Client: A tryptophan sits near the end of a helical stretch in my target, the TrpR-like protein YerC/YecD from the Parcubacteria group. What does a nanobody need to suit that surface?

Target: MPRSKPQHMSLQERNKLLEEFWITLALLKNKNSIRNFLKDLLSETEAVMLARRLKIAELIHAGWSYDKIERKMHTSPATIASVHAWLDGGFGGYLESIMKLKEWKRERDRRGGADTKN

Starting nanobody: QVQLQESGGGLVQPGGSLRLSCAASGRISRILAMSWFRQAPGKEREFVAVALWSGGSTFYADSVQGRFTVSRDDAKNTVYLQMNSLKPEDTAVYYCAIITKDSPFGEYDYWGQGTQVTVSA

This is the structural model for those sequences.
Amino acid sequence: MPRSKPQHMSLQERNKLLEEFWITLALLKNKNSIRNFLKDLLSETEAVMLARRLKIAELIHAGWSYDKIERKMHTSPATIASVHAWLDGGFGGYLESIMKLKEWKRERDRRGGADTKN
Amino acid sequence: QVQLQESGGGLVQPGGSLRLSCAASGRISRILAMSWFRQAPGKEREFVAVALWSGGSTFYADSVQGRFTVSRDDAKNTVYLQMNSLKPEDTAVYYCAIITKDSPFGEYDYWGQGTQVTVSA
């Protein structure tokens, strides 16, 4: 469901609010700062929903079929198709994020392998 | 703001073909995808096919792969579903749905009223 409708805000006012929000996210330079801000801003349900969409995008990018993603994530095919549409035709945000996350996981696994006793 | 109108449903014998159309009208921002879903009596609505707008890619449910083809006419904001080799299990109401850049939370927010497809001997 959409949230409360903005009260007759001009396009210019809306764009200014959004610009400051984008800048705010960019200025939070580490995981803990971003987590704290988003935990203040979002309900747990909203945060999980956003995290699920990112995971779905990652699985699509990795070549998983819709049926396999549906079973893995317990999510509707409509949601999967929607995430796929934005991954393919959106603003490139999903792809950039997935690639950065992939590199972070690779680096973590390399450090973890070096630090972990067998 | 967006209205979707499906057409082309009907009664057909097993092995037959039908072509469905879905025209989008109203205030339409950039389309990201148009999709087909179906719902048989007593079952949940299931995905059939999607036409992605940016790269022109199409994707299908396993149950219809190789038999159904989705296509689009960008000038008319219309998507089509060519259904070949129809089986009784394809009997359902077929729904069109759309995602635009203004769709909230990246979900389908506009759906058509549906068109009945009946495949019977």

Consultant: That is the target's Trp86, numbering each chain sequentially, with no antibody scheme. Every structure and outcome here is a computed prediction, with nothing measured at the bench. Initially, the binder's Leu32 meets Trp86, while its Leu52, Ile99 and Tyr108 lie along the same target helix. Each trial is compared with the reference, meaning the best design so far.

Client: What does K101R in CDR3 do?

Consultant: It ranks better and becomes the reference. Lys101 only grazes the target's Trp86, whereas arginine hydrogen-bonds to the backbone of Gly90 and rests against Phe91. Its broad, flat tip plausibly suits this target loop, which offers both backbone and an aromatic ring.

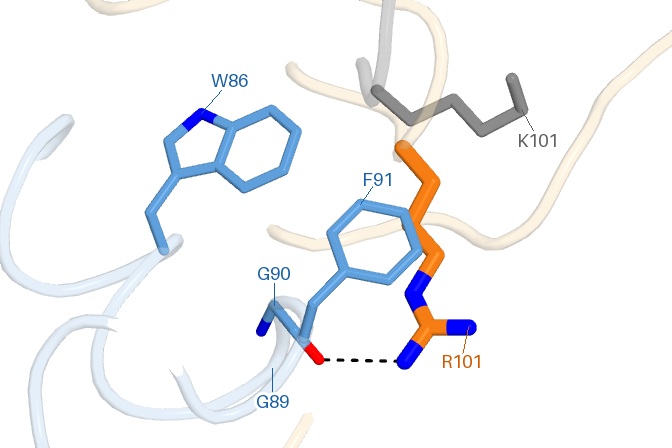
K101R near the target's Trp86, Gly90 and Phe91, with the old side chain gray, the new one orange and target residues blue. In every panel, a dashed line is a polar contact in that particular model; the text counts only contacts that most of the models share.

Client: And I99E, also in CDR3?

Consultant: That is predicted to be harmful, so Ile99 stays. Isoleucine sits against the target's Ser82 and Trp86. Glutamate keeps those contacts and hydrogen-bonds to both, but the bonds may not repay the cost of pulling a charge out of water.

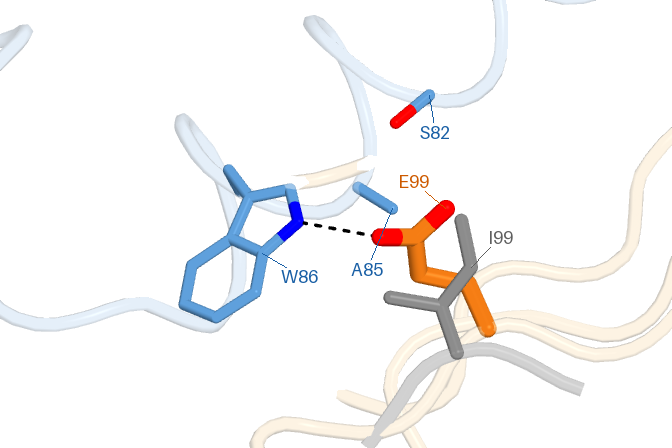
I99E beside the target's Ser82, Ala85 and Trp86.

Client: How about R30S/R101K/G106P?

Consultant: The ranking hardly moves, and the reference stands. In CDR1, Ser30 gives up a faint touch on the target's Gly89. Lys101 now hydrogen-bonds to the backbone of Gly89 and Gly90 and meets Trp86 and Phe91, while Pro106 leans on Trp86 and bonds through its backbone to Ser82. In this company, lysine can also engage the target loop.

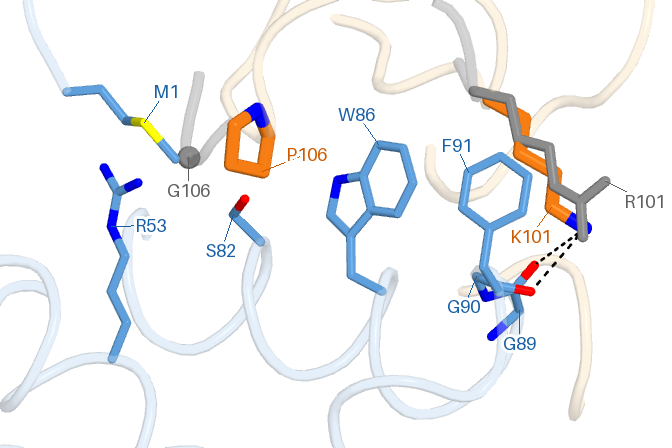
R101K and G106P with the target's Ser82, Trp86 and Gly89 to Phe91.

Client: What about L32Y/F59I, in CDR1 and CDR2?

Consultant: The pair ranks worse and is dropped. Leu32 nestles among the target's Ala85, Trp86 and Gly89, but tyrosine keeps only Trp86. Ile59 retains the target's Tyr66 and loses His84, which phenylalanine also reaches. Either loss could be responsible.

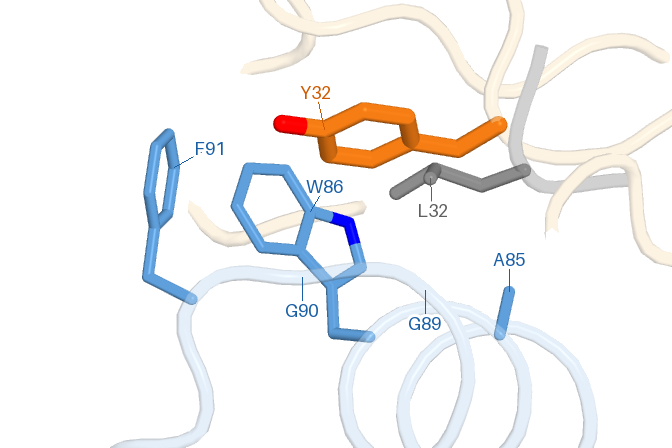
L32Y near the target's Ala85, Trp86 and Gly89.

Client: Take F59G/Y108K.

Consultant: These are predicted to be harmless, though no advance, so neither is kept. Gly59 loses the target's His84 and scarcely reaches Tyr66. Lys108 abandons tyrosine's light contacts with Ala78, Ala81 and Ser82. Meanwhile the binder's Phe47 gains Ala78 and its Phe105 gains Trp22, which may compensate. The ring at 59 seems dispensable here.

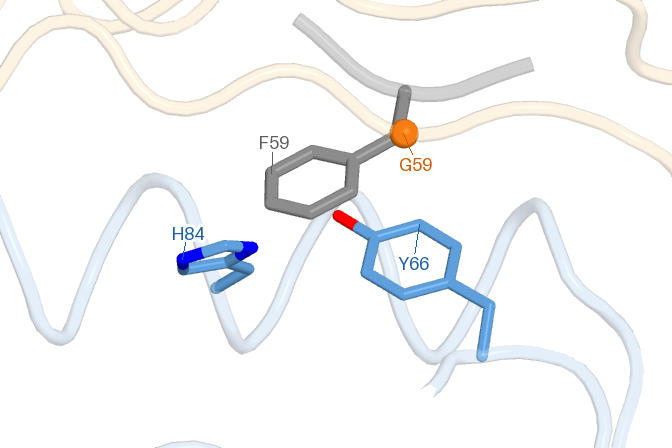
F59G opposite the target's Tyr66 and His84.

Client: And L32Y/S54Y/F105D?

Consultant: Worse than the reference, which remains in place. Tyr32 again loses the target's Ala85. In CDR2, Tyr54 lies against Asp88 and Gly89 but lacks serine's hydrogen bond to the Asp88 backbone. Asp105 keeps a backbone bond to the target's Arg53 without phenylalanine's packing. The three effects cannot be separated.

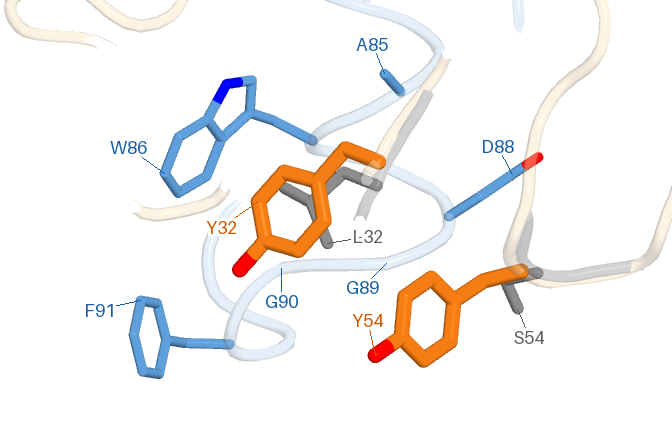
L32Y and S54Y around the target's Ala85, Trp86, Asp88 and Gly89.

Client: What happens with W53S/R101L?

Consultant: It ranks level, so the reference holds. The binder's position 53 has no lasting contact either way. Leu101 loses the bond to the target's Gly90 but lies against Trp86 and Phe91. Elsewhere, the binder's Arg30, Gly106 and Glu107 gain polar contacts as its Ser54 lets go of Asp88. Nonpolar contact at 101 appears workable amid these shifts.

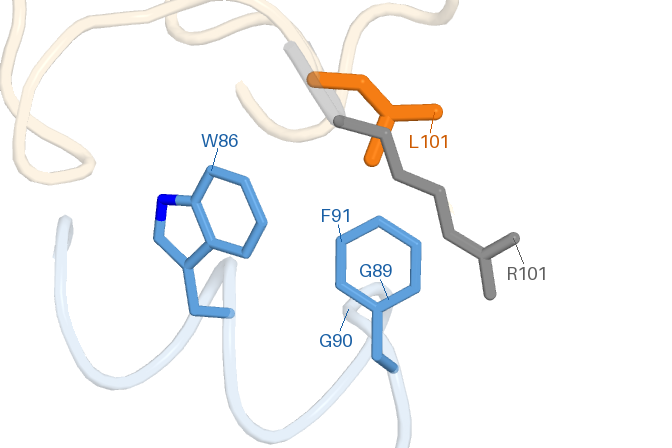
R101L beside the target's Trp86, Gly90 and Phe91.

Client: What of R30K/F105W?

Consultant: No real change is predicted, and neither is adopted. Lys30 skims the target's Gly89 just as arginine does. Trp105 leaves the target's Arg53 for Leu18 and Trp22, apparently exchanging one patch for another without profit.

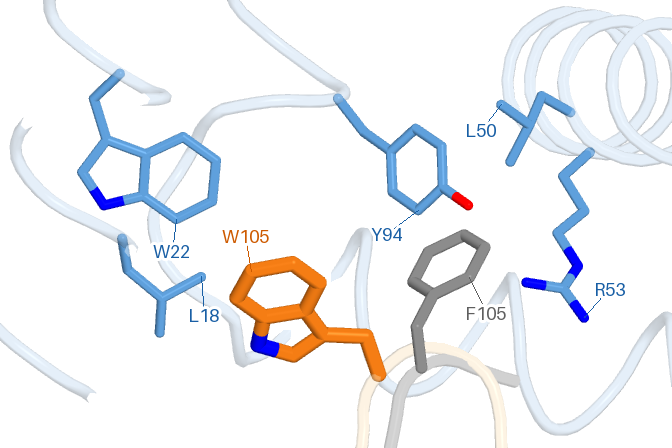
F105W among the target's Leu18, Trp22 and Arg53.

Client: How does L32F fare alone?

Consultant: It ranks worse, so leucine stays. Phenylalanine touches the target's Trp86, Gly89 and Gly90 but misses Ala85, as tyrosine does in both of its trials. I infer that a branched side chain fits against this helix better than a rigid ring.

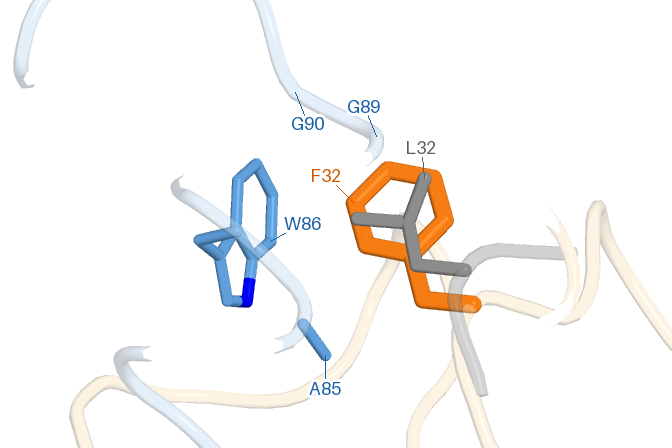
L32F with the target's Ala85, Trp86, Gly89 and Gly90.

Client: And A33L/G56S/F105G?

Consultant: This set is predicted to be helpful, and all three enter the reference. In CDR1, Ala33 hardly reaches the target's Ala85, while leucine covers both Ala81 and Ala85. Position 56 stays off the target, and Gly105 keeps the backbone bond to Arg53. The binder's Tyr108 gains a hydrogen bond to the Ala78 backbone, its Phe47 meets Ala78, and its Glu107 forms a salt bridge with Arg53. Filling the space above two small alanines is an appealing explanation, but Leu33 is not tested alone.

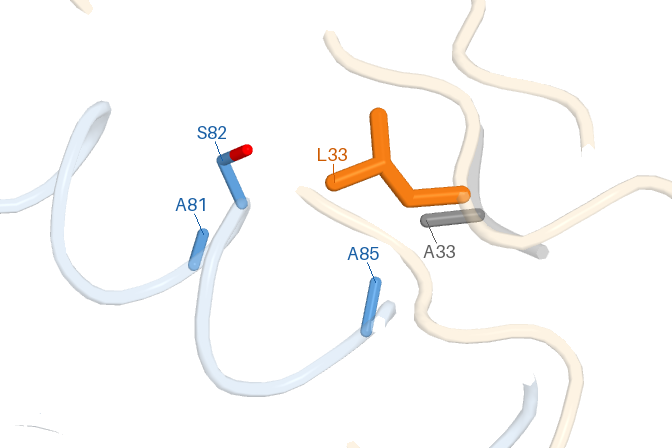
A33L facing the target's Ala81, Ser82 and Ala85.

Client: What comes of S54A/E107G?

Consultant: It ranks better, and both mutations carry forward. Ala54 still touches the target's Asp88 but loses serine's backbone hydrogen bond, and Gly107 gives up the salt bridge to Arg53. The contacts do not explain the gain, though they suggest neither polar interaction is essential.

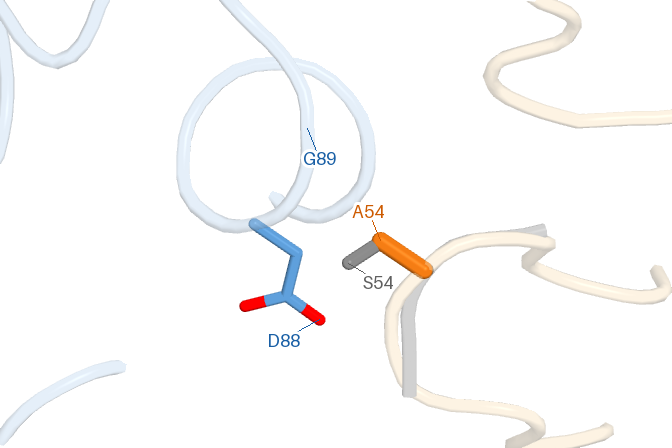
S54A next to the target's Asp88 and Gly89.

Client: How about I99E/G107R on that background?

Consultant: The combination is predicted to be neutral and is left aside. Glu99 replaces isoleucine's packing with hydrogen bonds to the target's Ser82 and Trp86. Arg107 reaches Trp86, which glycine does not, but brings positive charge near the target's Arg53. The cost of glutamate seen earlier evidently depends on its surroundings.

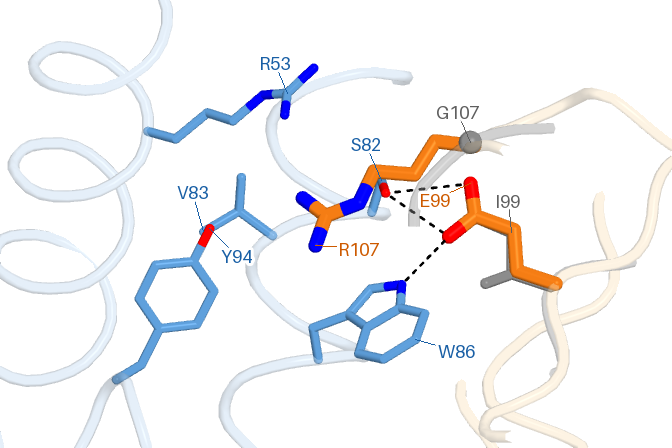
G107R and I99E near the target's Arg53, Ser82 and Trp86.

Client: And L33Y/L52M/A54K?

Consultant: That ranks far worse and is discarded. In the reference, Leu33 covers the target's Ala81 and Ala85, Leu52 in CDR2 meets His84 and Ala85, and Ala54 touches Asp88. The variant cannot be placed reliably, so its contacts are unknown. Longer side chains may crowd the helix, but that is conjecture.

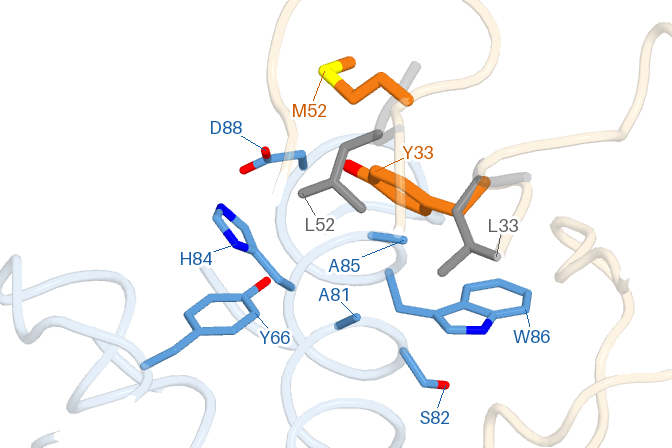
L33Y and L52M, with the variant laid onto the earlier design's pose, near the target's Ala81, His84 and Ala85.

Client: What does R30K do by itself?

Consultant: It is predicted to be harmless, without displacing the reference. Arginine only brushes the target's Gly89, while lysine rests against it and hydrogen-bonds to its backbone. A bond at the rim, probably competing with water, may be worth little.

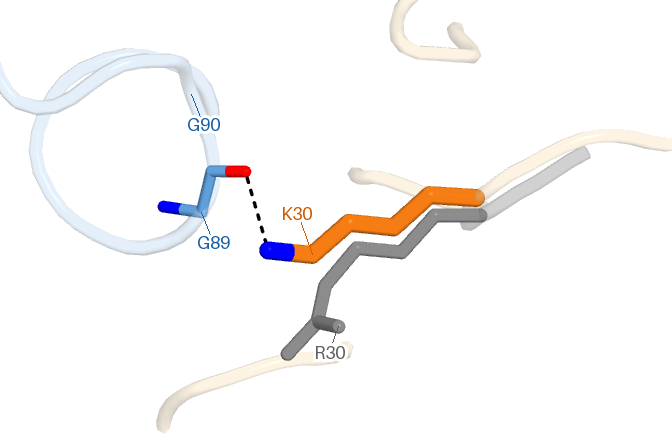
R30K beside the target's Gly89 and Gly90.

Client: And R30Q?

Consultant: The ranking is essentially unchanged, and Arg30 stays. Glutamine makes the same glancing contact with the target's Gly89, so positive charge seems unnecessary here.

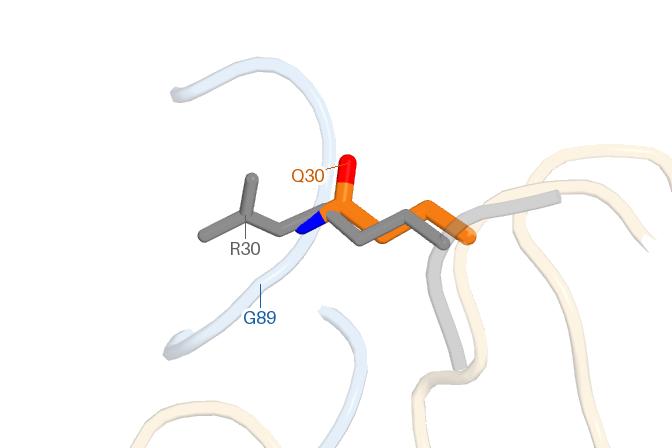
R30Q near the target's Gly89.

Client: What about G105K/Y108A?

Consultant: These are predicted to be very harmful and are not kept. Lys105 reaches the target's Trp86, where glycine holds nothing, but Ala108 forfeits tyrosine's contacts with Ala78 and Ser82, including the backbone hydrogen bond. Tyr108 may matter more now than when lysine replaced it in a looser fit, although Lys105 could share the blame.

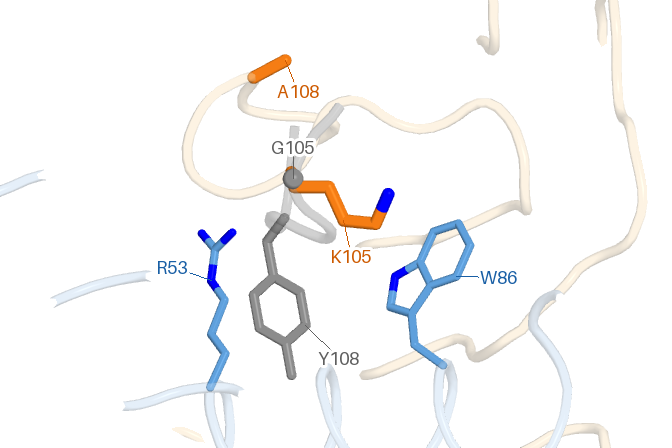
Y108A and G105K, with the old binder laid onto the new pose, and the target's Arg53 and Trp86.

Client: How does L52G/G106Q/Y108N do?

Consultant: Far worse, leaving the reference as it is. No dependable placement emerges for the variant. It removes Leu52, which meets the target's His84 and Ala85, and Tyr108, which holds Ala78 and Ser82, while enlarging the lightly engaged Gly106. Losing two supports along the helix is a plausible cause.

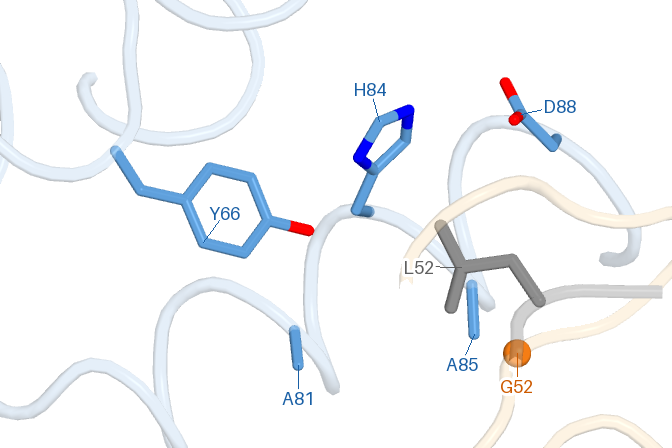
L52G with the target's Ala81, His84, Ala85 and Asp88.

Client: And T100V/G107R, both in CDR3?

Consultant: The pair ranks far worse and is set aside. Val100, like threonine, just grazes the target's Trp86. Unlike glycine, Arg107 puts a positive charge near the target's Arg53, and the binder's Tyr108 loses Ser82. Repulsion may contribute, but G107R is tolerated alongside I99E, where it also reaches Trp86, so charge alone cannot explain the drop.

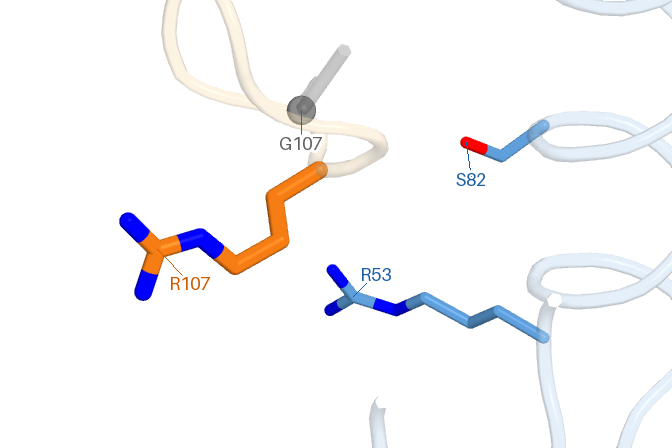
G107R near the target's Arg53 and Ser82.

Client: Which design comes out on top?

Consultant: The one carrying A33L/S54A/G56S/K101R/F105G/E107G. It ranks far better than the start, with a confidently predicted interface.

Final nanobody: QVQLQESGGGLVQPGGSLRLSCAASGRISRILLMSWFRQAPGKEREFVAVALWAGSSTFYADSVQGRFTVSRDDAKNTVYLQMNSLKPEDTAVYYCAIITRDSPGGGYDYWGQGTQVTVSA

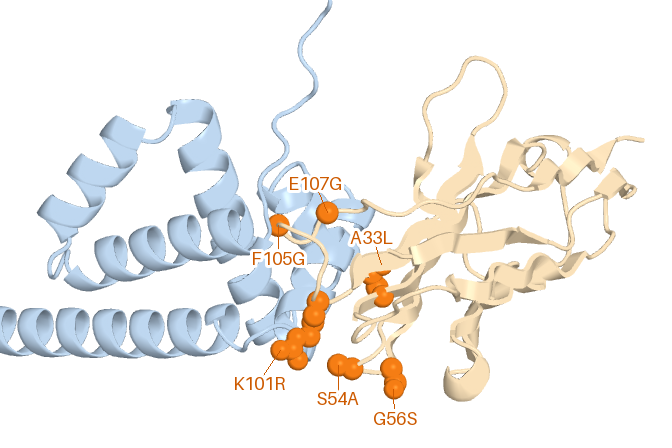
The whole final complex, with the target pale blue, the binder pale orange and side chains that differ from the start as orange spheres.

Client: So what does this target want from a binder?

Consultant: The predictions favor nonpolar coverage of the target helix from Ala78 to Trp86. On the binder, that means leucine at 32, 33 and 52 around the target's Ala85, isoleucine at 99 against Ser82 and Trp86, and tyrosine at 108 bonding to the Ala78 backbone. Framework Phe37 and Phe47 also cover Ala78. Position 101 suits a side chain that reaches the target's Phe91, with arginine preferred in the only isolated comparison. Small residues serve at 54, 105 and 107, and position 30 is permissive.

They disfavor aromatic rings at 32 and, depending on context, glutamate at 99 or arginine at 107. Enlarging 33, 52 and 54 together, or trimming Tyr108 once it is well seated, also looks risky, although that evidence comes from combined mutations. An added hydrogen bond does not by itself bring better predicted binding.